Interviewer: Which surface of the target does this binder cover?

Designer: It covers several strands and an adjoining loop of spore-associated protein A, from an unclassified Streptomyces. Every structure and outcome here is a computed estimate, not a measurement.

Interviewer: The target sequence is: MTISPVAHAGGYGCAGNLIDQHRAVAYPGQVLYGYFYLYYDPATGRNCGVMVSNTDGGSGVSKPMVAGIYVCNTPPGTLCNSASTWDEDAGNYKTFAGPVSVNAAGKCISVGGSIEYAGRKAIVDTDSYHCG

The starting antibody Fv, our first template, is: VH: DVQLQESGPSLVKPSQTLSLTCSVTGDSVSNGYWSWIRKFPGNRLEYMGFVNFRGLTFYNPSLKSRISITRDTSKNQYYLDLNSVTTEDTATYYCANNAEEYWGQGTLVTVSA VL: DIVLTQSPATLSVTPGNSVSLSCRASQSVPAKLHWYQQKSHESPRLLIKYATQLVSGIPSRFSGSGSGTDFTLSINSVETEDFGMYFCQQTLQYPYTFGGGTKLEIK

Co-folded model of the target and the binder:
């Protein structure tokens, strides 16, 4: 089963609509290891994220993966310095880490995580964004 | 009033590991982004990497896995280890935080036999 | 890697005159471009963040403009304490990179 980020409403335990996605690119070599998918449920005000590995990122192989979502107090487009409210899922997973979610109504978030596979590490680490 | 101060050796022999400490006051290393940046002779700056509030690290690929940045929140310090140095690693090393708004004084490290 | 090209490499100016320093990026960096000053024997000092935002405590004679690939740091009525090196930095994507610098010196 192939999951398209644009075509998917909810997924991986997240409710709501897909509102963003971020490439998890590993170094060296800039190899795409997967995506962080961000969902928003307007009925609850919850943001929900997952980190999903692709074939090159070792999908099907148990490996260290992290997904995280963090409420930020910094302006949009700036670094997120800390989080008073957050959710994180870290472990050895075959396909995805998450779901992770926060209620951030009227506030900004930062999302990210990592996939470690085959001697490389891919990261996602966004600025403060999605403020609303 | 965040203040950062580098400490460590000023002279390191080729093939050894360069180890530096950044001591932080005025904020906790458990918050924000904590970076190492170096300036080579000839005024070229290189961003080496960071560790952030989540414990996430990023390392410049130019350093070819020779770099490690770690922190100790109980001492409010973070560290640079650079393995297998050569004379080309001779530079002034700076610690810096939060979009490089606050910098340490810098410490010159010479790699020489 | 995003390459930042600063020009001129050296700029000689009489105090009181105004100058503009250029930074050009090899690809668009919207507003994720920052300006630093470094005087001899000092650490770099952030002047302008996000292309146009003057950092608190920096004199108002400094200003930043531009977006995308072409950025300018302007100094109105250069003062003697302004001589030194100026660097631009992008923080759009890893690795973050710096320009090669412009040396501002007395004419």
């Amino acid at each position: 089963m192939t999951i398209s980020p644009v075509a998917h409403a909810g997924g991986y335990g997240c409710a709501g609509n897909l509102i963003d996605q971020h490439r998890a690119v590993a170094y060296p070599g800039q190899v795409l290891y997967g995506y962080f998918y961000l969902y928003y449920d307007p009925a609850t005000g919850r943001n929900c994220g997952v980190m999903v590995s692709n074939t090159d990122g070792g999908s099907g192989v148990s490996k260290p993966m992290v997904a995280g979502i963090y409420v930020c107090n910094t302006p949009p487009g700036t670094l997120c310095n800390s989080a008073s409210t957050w959710d994180e899922d870290a472990g050895n997973y075959k396909t995805f880490a998450g779901p992770v979610s926060v209620n951030a109504a009227g506030k900004c978030i930062s999302v990210g995580g990592s996939i470690e596979y085959a001697g490389r590490k891919a990261i996602v680490d966004t600025d403060s964004y999605h403020c609303g | 009033d965040v203040q950062l101060q580098e400490s460590g050796p000023s002279l390191v022999k080729p093939s050894q590991t360069l180890s530096l400490t950044c001591s932080v006051t005025g904020d906790s290393v458990s918050n924000g982004y904590w970076s190492w940046i170096r300036k080579f002779p000839g005024n070229r700056l290189e961003y080496m990497g960071f560790v952030n509030f989540r414990g996430l690290t990023f390392y410049n690929p130019s350093l070819k896995s020779r770099i490690s940045i770690t922190r100790d929140t109980s001492k409010n310090q973070y560290y640079l280890d650079l393995n297998s140095v050569t004379t080309e690693d001779t530079a002034t090393y700076y610690c810096a935080n939060n979009a490089e708004e606050y910098w340490g004084q810098g410490t010159l490290v010479t790699v020489s036999a | 890697d995003i390459v930042l090209t600063q020009s001129p490499a050296t700029l000689s100016v009489t105090p009181g005159n105004s100058v503009s320093l250029s930074c050009r990026a090899s690809q668009s960096v919207p507003a994720k471009l920052h300006w630093y000053q470094q005087k001899s024997h000092e650490s770099p000092r952030l002047l302008i963040k996000y292309a146009t935002q003057l950092v608190s405590g920096i004199p108002s004679r400094f200003s930043g403009s531009g977006s995308g690939t072409d950025f300018t740091l302007s100094i109105n009525s250069v003062e003697t304490e302004d001589f030194g090196m100026y660097f631009c930095q992008q923080t759009l994507q890893y690795p973050y990179t710096f320009g090669g610098g412009t040396k501002l010196e007395i004419k």

Numbering runs sequentially along each chain. What does heavy-chain N98D do to binding?

Designer: Predicted binding becomes weaker. Heavy-chain Asn98, in CDR-H3, only grazes target Asn81, whereas aspartate packs against it and forms a hydrogen bond. Meanwhile heavy-chain Phe53 shifts from target Ser82 to Ala83, so the new bond may come at the cost of nearby packing.

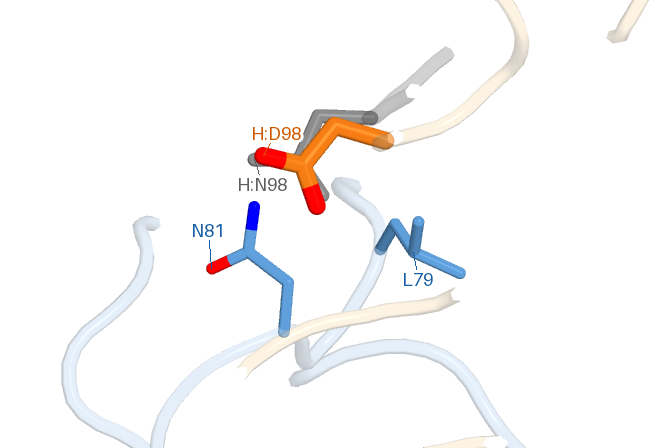
Heavy-chain N98D, with the old side chain gray, the new one orange, and target Leu79 and Asn81 blue. Dashes in these pictures mark polar contacts in a single prediction; the discussion ignores those that don't recur across predictions.

Interviewer: How would binding shift with heavy-chain Y33F and light-chain Y50E?

Designer: It would likely weaken greatly, with no reliable pose predicted. In the template, heavy-chain Tyr33 of CDR-H1 lies against target Leu79 and Asp125 and hydrogen-bonds to the latter, while light-chain Tyr50 of CDR-L2 rests on target Thr78. Phenylalanine lacks the hydroxyl and glutamate the ring, and either loss could matter.

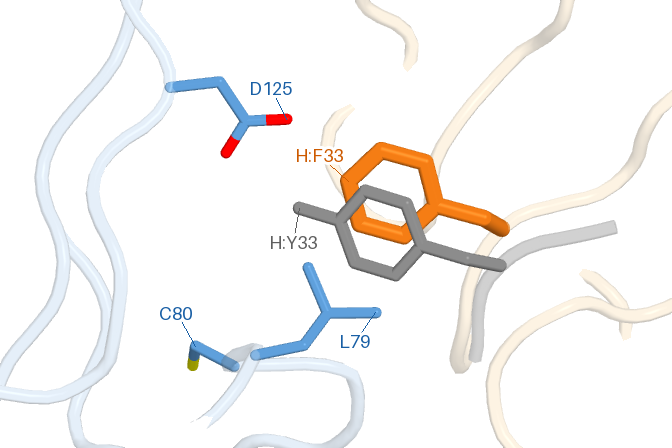
Heavy-chain Y33F beside target Leu79, Cys80 and Asp125.

Interviewer: Does heavy-chain T57L with light-chain A31L and Y94E compromise recognition?

Designer: Yes, predicted recognition suffers badly. Light-chain Tyr94, in CDR-L3, contacts target Ile123 and hydrogen-bonds to Asp125. Glutamate instead puts a negative charge near that aspartate, plausibly repelling it. The other mutations hardly alter their own contacts, though they may contribute.

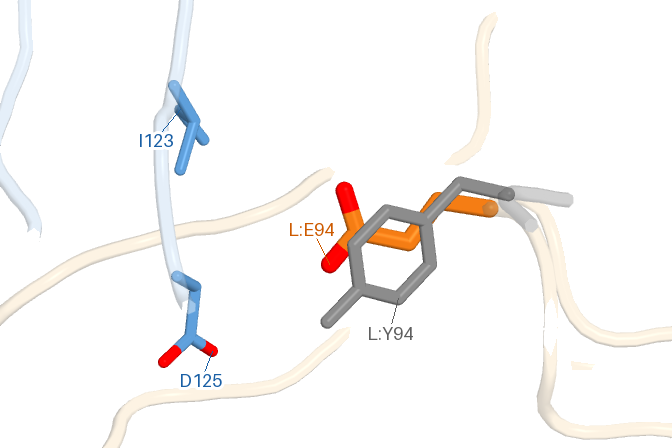
Light-chain Y94E beside target Ile123 and Asp125.

Interviewer: If heavy-chain Y33F and T57S and light-chain Y50R were the only differences, would binding stay the same?

Designer: No, it is predicted to fall sharply, leaving no trustworthy pose. Heavy-chain Thr57, in CDR-H2, only brushes target Lys121 and Ile123. The same two tyrosines are lost as before, which casts suspicion on them without separating their roles.

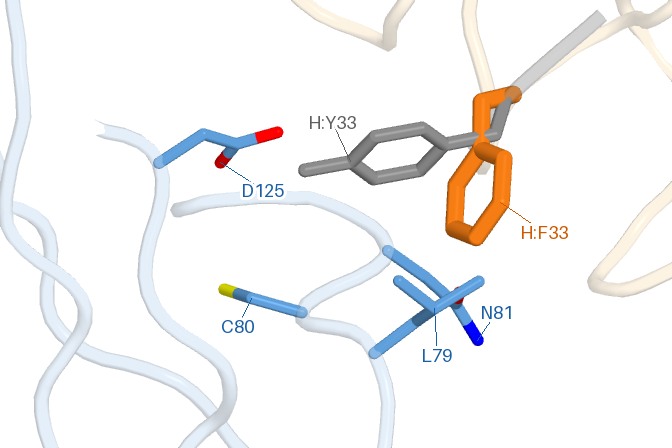
Heavy-chain Y33F, laid onto the template's pose, with target Leu79, Cys80, Asn81 and Asp125.

Interviewer: What follows from heavy-chain N31P and T57N?

Designer: Modelled binding becomes much weaker, and the pose is uncertain. Heavy-chain Asn31, in CDR-H1, skims target Asn81 and Ser82, and the threonine's contacts are equally faint, so they explain little. Proline might distort the backbone beside heavy-chain Gly32, which hydrogen-bonds to target Asn81.

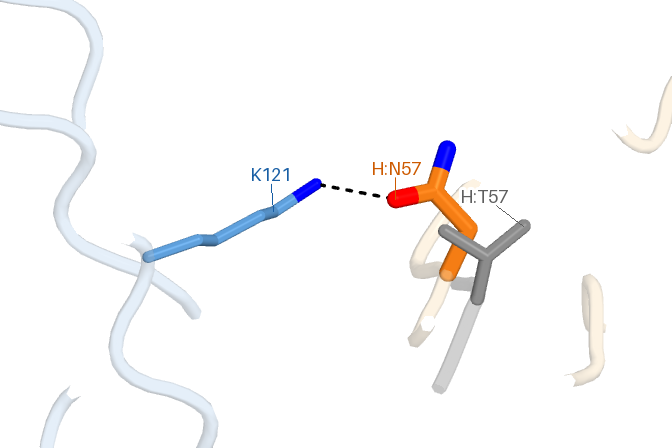
Heavy-chain T57N beside target Lys121.

Interviewer: How would binding move with heavy-chain E101Q and light-chain V55E and Y94L?

Designer: It is predicted to strengthen, and this mutant becomes the template. Light-chain Leu94 gives up the bond to target Asp125, keeps hydrophobic contact with Ile123 and gains a backbone hydrogen bond to Tyr27. Heavy-chain Phe58 also settles against that tyrosine. The other two positions make no lasting contact, but the credit cannot be divided.

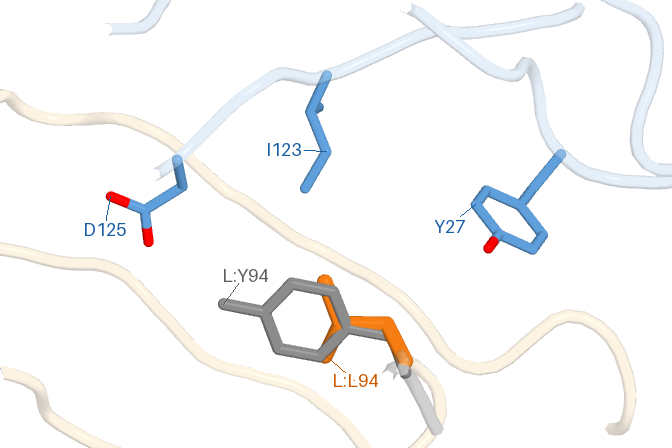
Light-chain Y94L beside target Tyr27, Ile123 and Asp125.

Interviewer: Does heavy-chain G32Q impair recognition?

Designer: Yes, severely, in the prediction. Heavy-chain Gly32 bonds backbone to backbone with target Asn81, whereas glutamine merely leans on it. Despite new contacts elsewhere, heavy-chain Phe53 loses target Ser82, and heavy-chain Leu56 loses target Ile123. Having no side chain probably lets glycine bring the backbones together.

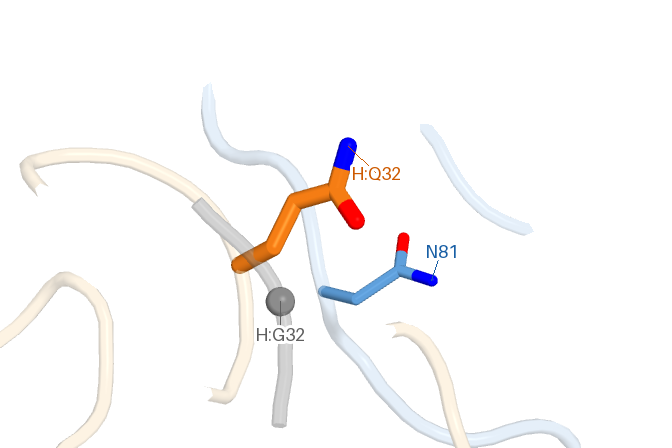
Heavy-chain G32Q beside target Asn81.

Interviewer: Would binding hold steady with heavy-chain Y33W, N52Y and R54F?

Designer: No, a large decrease is expected, with no dependable pose. All three original residues meet target Asp125: Tyr33 by a hydrogen bond and, from CDR-H2, Asn52 by a light touch and Arg54 by a salt bridge. Bulky aromatics may crowd that carboxylate while removing its partners.

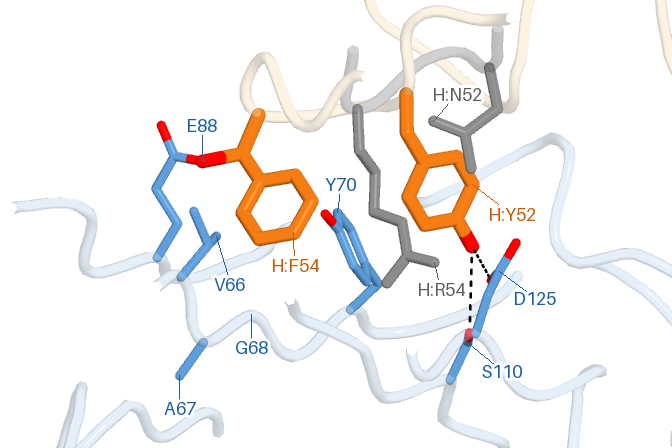
Heavy-chain R54F and N52Y near target Tyr70, Glu88 and Asp125.

Interviewer: What consequence does light-chain Y96W have?

Designer: Essentially none for predicted binding, so the template stays. Light-chain Tyr96, in CDR-L3, has no stable contact, while the larger tryptophan reaches target Leu79. Heavy-chain Arg54 also gains a hydrogen bond to target Ser110. Added contacts need not improve a design.

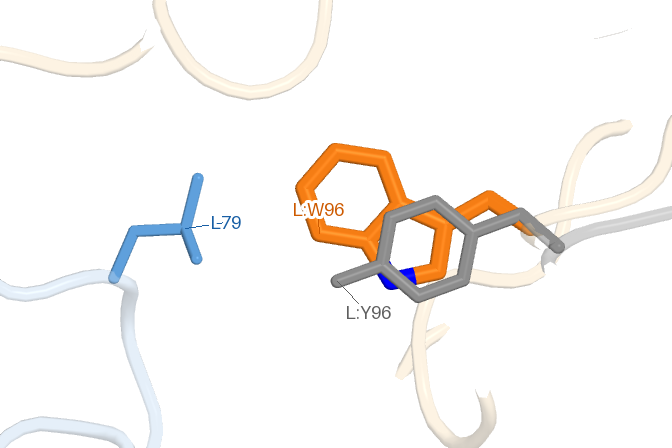
Light-chain Y96W beside target Leu79.

Interviewer: How would binding shift if this template took on heavy-chain N98D?

Designer: It is now predicted to strengthen, and the mutation is kept. Asparagine grazes target Leu79 and Asn81, and aspartate only Leu79. Elsewhere, heavy-chain Asn31 packs against target Ser82, and heavy-chain Thr57 gains a backbone hydrogen bond to target Lys121. The benefit seems indirect and, given the earlier outcome, dependent on the surrounding sequence.

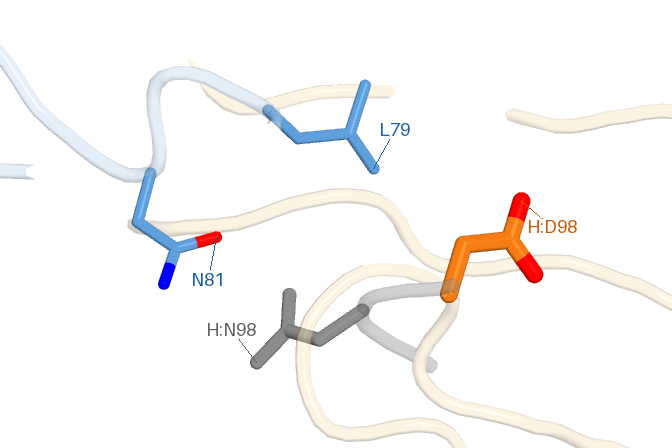
Heavy-chain N98D beside target Leu79 and Asn81.

Interviewer: Do heavy-chain N31S, R54T and A99V compromise recognition?

Designer: Yes, computed recognition is far poorer. Serine loses the packing against target Ser82, and threonine keeps target Tyr70 but drops the salt bridge to Asp125. Valine, like alanine, rests on target Leu79 from CDR-H3, while heavy-chain Asp98 gains a bond to target Asn81. No single cause is isolated.

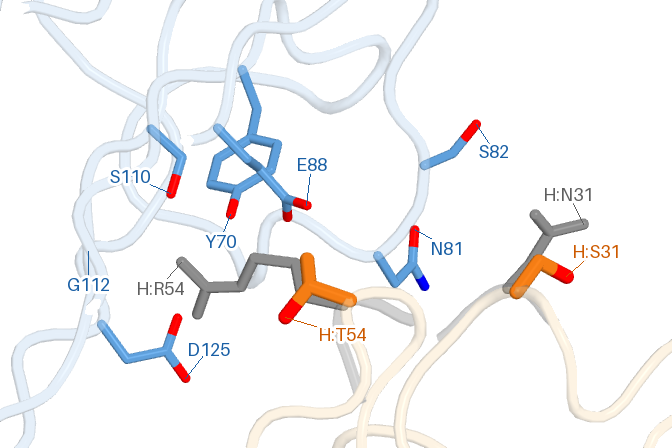
Heavy-chain R54T and N31S near target Tyr70, Asn81, Ser82 and Asp125.

Interviewer: With only light-chain T52S and Y96R, would binding remain the same?

Designer: No, it is expected to decrease. Light-chain position 52, in CDR-L2, stays clear of the target, and arginine only brushes target Leu79, as the tyrosine now does. The recently gained heavy-chain contacts with target Ser82 and Lys121 disappear, suggesting a shifted fit.

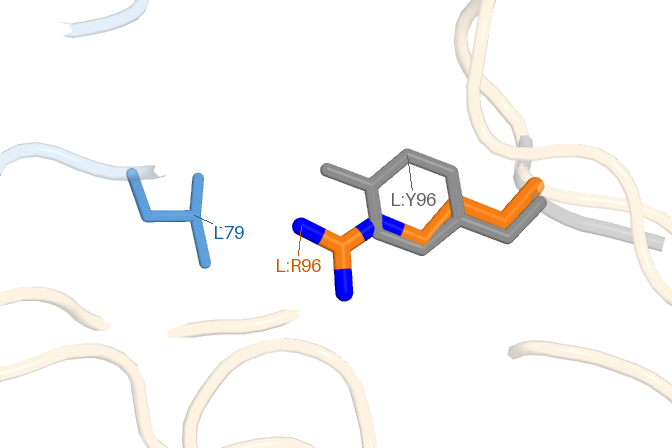
Light-chain Y96R beside target Leu79.

Interviewer: What do heavy-chain G32Q and L56F do?

Designer: Predicted binding becomes far weaker. The backbone bond to target Asn81 goes again. In CDR-H2, phenylalanine trades leucine's contacts with target Ile123 and Asp125 for Val66, Gly112 and Gly113. G32Q is costly alone on an earlier template, so the phenylalanine's share is unclear.

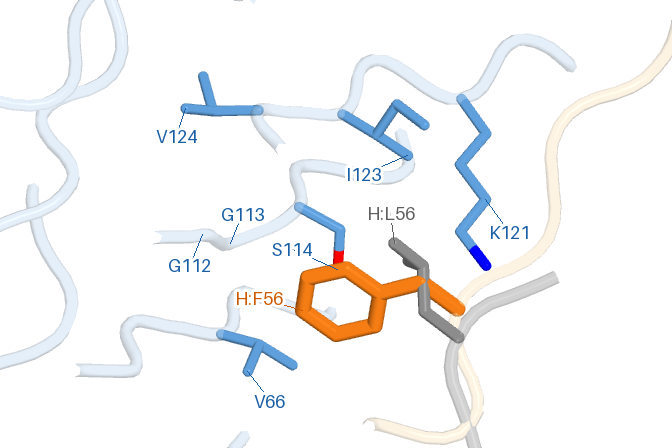
Heavy-chain L56F near target Val66, Gly112, Gly113 and Ile123.

Interviewer: How would binding respond to heavy-chain R54T and light-chain L92S?

Designer: It is modelled to strengthen, and both enter the template. Threonine retains the contact with target Tyr70 without the salt bridge to Asp125, so that charge pair appears dispensable. Light-chain position 92, in CDR-L3, makes no persistent contact either way. The contacts do not explain the gain.

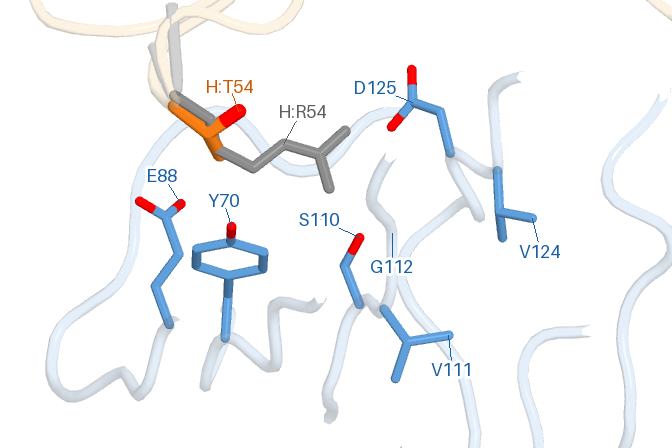
Heavy-chain R54T near target Tyr70, Glu88 and Asp125.

Interviewer: Do heavy-chain N31D, F50Y and F53L impair recognition?

Designer: Yes, heavily, and no clear pose is predicted. Heavy-chain Phe53, in CDR-H2, spreads across target Tyr70, Cys80, Asn81 and Ser82, a patch leucine may cover poorly. The other mutations add a charge beside target Ser82 and a hydroxyl near Ile123 and Asp125, so they remain suspects too.

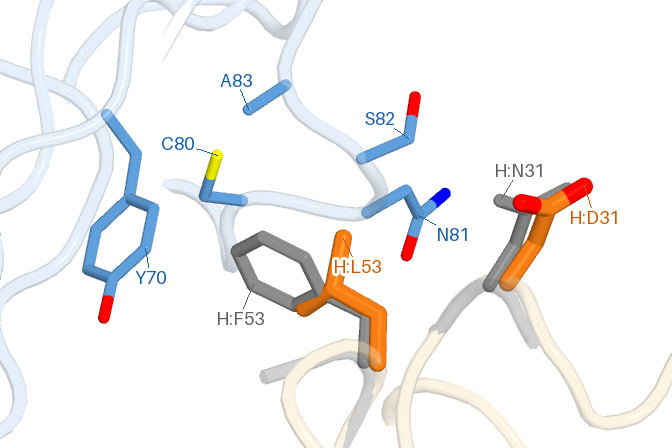
Heavy-chain F53L and N31D, laid onto the template's pose, with target Tyr70, Cys80, Asn81 and Ser82.

Interviewer: If light-chain T52S were the only difference, would binding remain the same?

Designer: Yes, roughly, by prediction, and the template is unchanged. Neither residue engages the target. That points to light-chain Y96R as the likelier cause of the earlier pair's decline, although the templates differ.

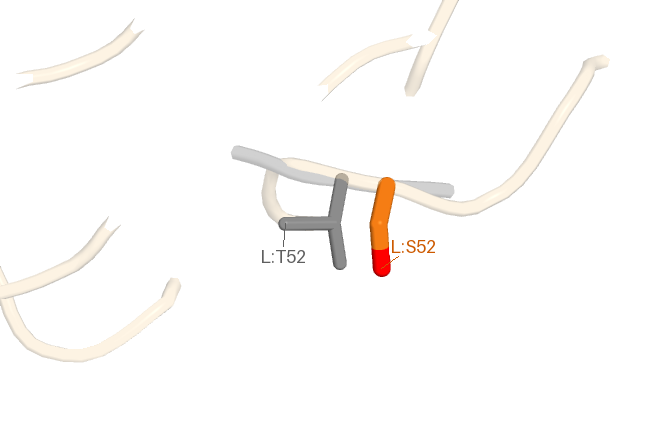
Light-chain T52S, with no target residue near enough to draw.

Interviewer: What is the consequence of heavy-chain N52H and T54R?

Designer: Computed binding becomes much weaker, without a credible pose. The threonine lies against target Tyr70, as arginine does in earlier templates. That makes histidine the stronger suspect: it may not fit where asparagine just reaches target Asp125, especially alongside arginine.

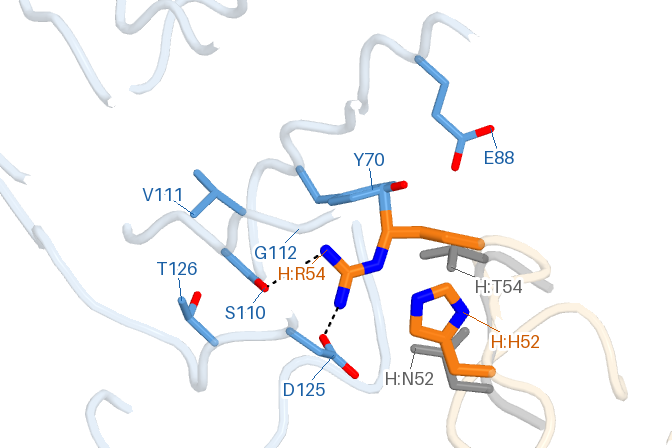
Heavy-chain T54R and N52H near target Tyr70, Glu88 and Asp125.

Interviewer: Which design comes out best overall?

Designer: The one carrying heavy-chain R54T, N98D and E101Q with light-chain V55E, L92S and Y94L. Its predicted binding is far better than the start's, and its interface is modelled with confidence. Its sequence is: VH: DVQLQESGPSLVKPSQTLSLTCSVTGDSVSNGYWSWIRKFPGNRLEYMGFVNFTGLTFYNPSLKSRISITRDTSKNQYYLDLNSVTTEDTATYYCANDAEQYWGQGTLVTVSA VL: DIVLTQSPATLSVTPGNSVSLSCRASQSVPAKLHWYQQKSHESPRLLIKYATQLESGIPSRFSGSGSGTDFTLSINSVETEDFGMYFCQQTSQLPYTFGGGTKLEIK

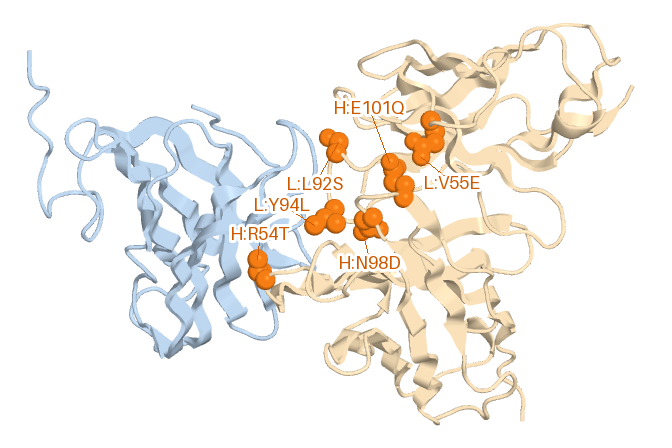
The final complex, with the target pale blue, the binder pale orange and side chains that differ from the start as orange spheres.

Interviewer: What does this target want from a binder?

Designer: In the heavy chain, the predictions favor glycine at 32 for the backbone bond to target Asn81. They probably also favor tyrosine at 33, offering a ring to target Leu79 and a hydroxyl to Asp125, and an aromatic at 53 across target Tyr70 and the loop. Compact residues seem to suit heavy-chain 52 and 54, and aspartate helps at 98 only in some backgrounds. Hydrophobic heavy-chain Leu56 and Phe58 cover target Ile123, while heavy-chain Thr57 hydrogen-bonds to target Lys121.

In the favored design, light-chain Leu94 makes a backbone bond with target Tyr27, and light-chain Lys32 pairs with target Asp127. The predictions disfavor glutamine at heavy-chain 32. Less certainly, because those mutations come in combinations, they also disfavor acidic or bulkier residues around target Asp125, proline at heavy-chain 31 and arginine at light-chain 96.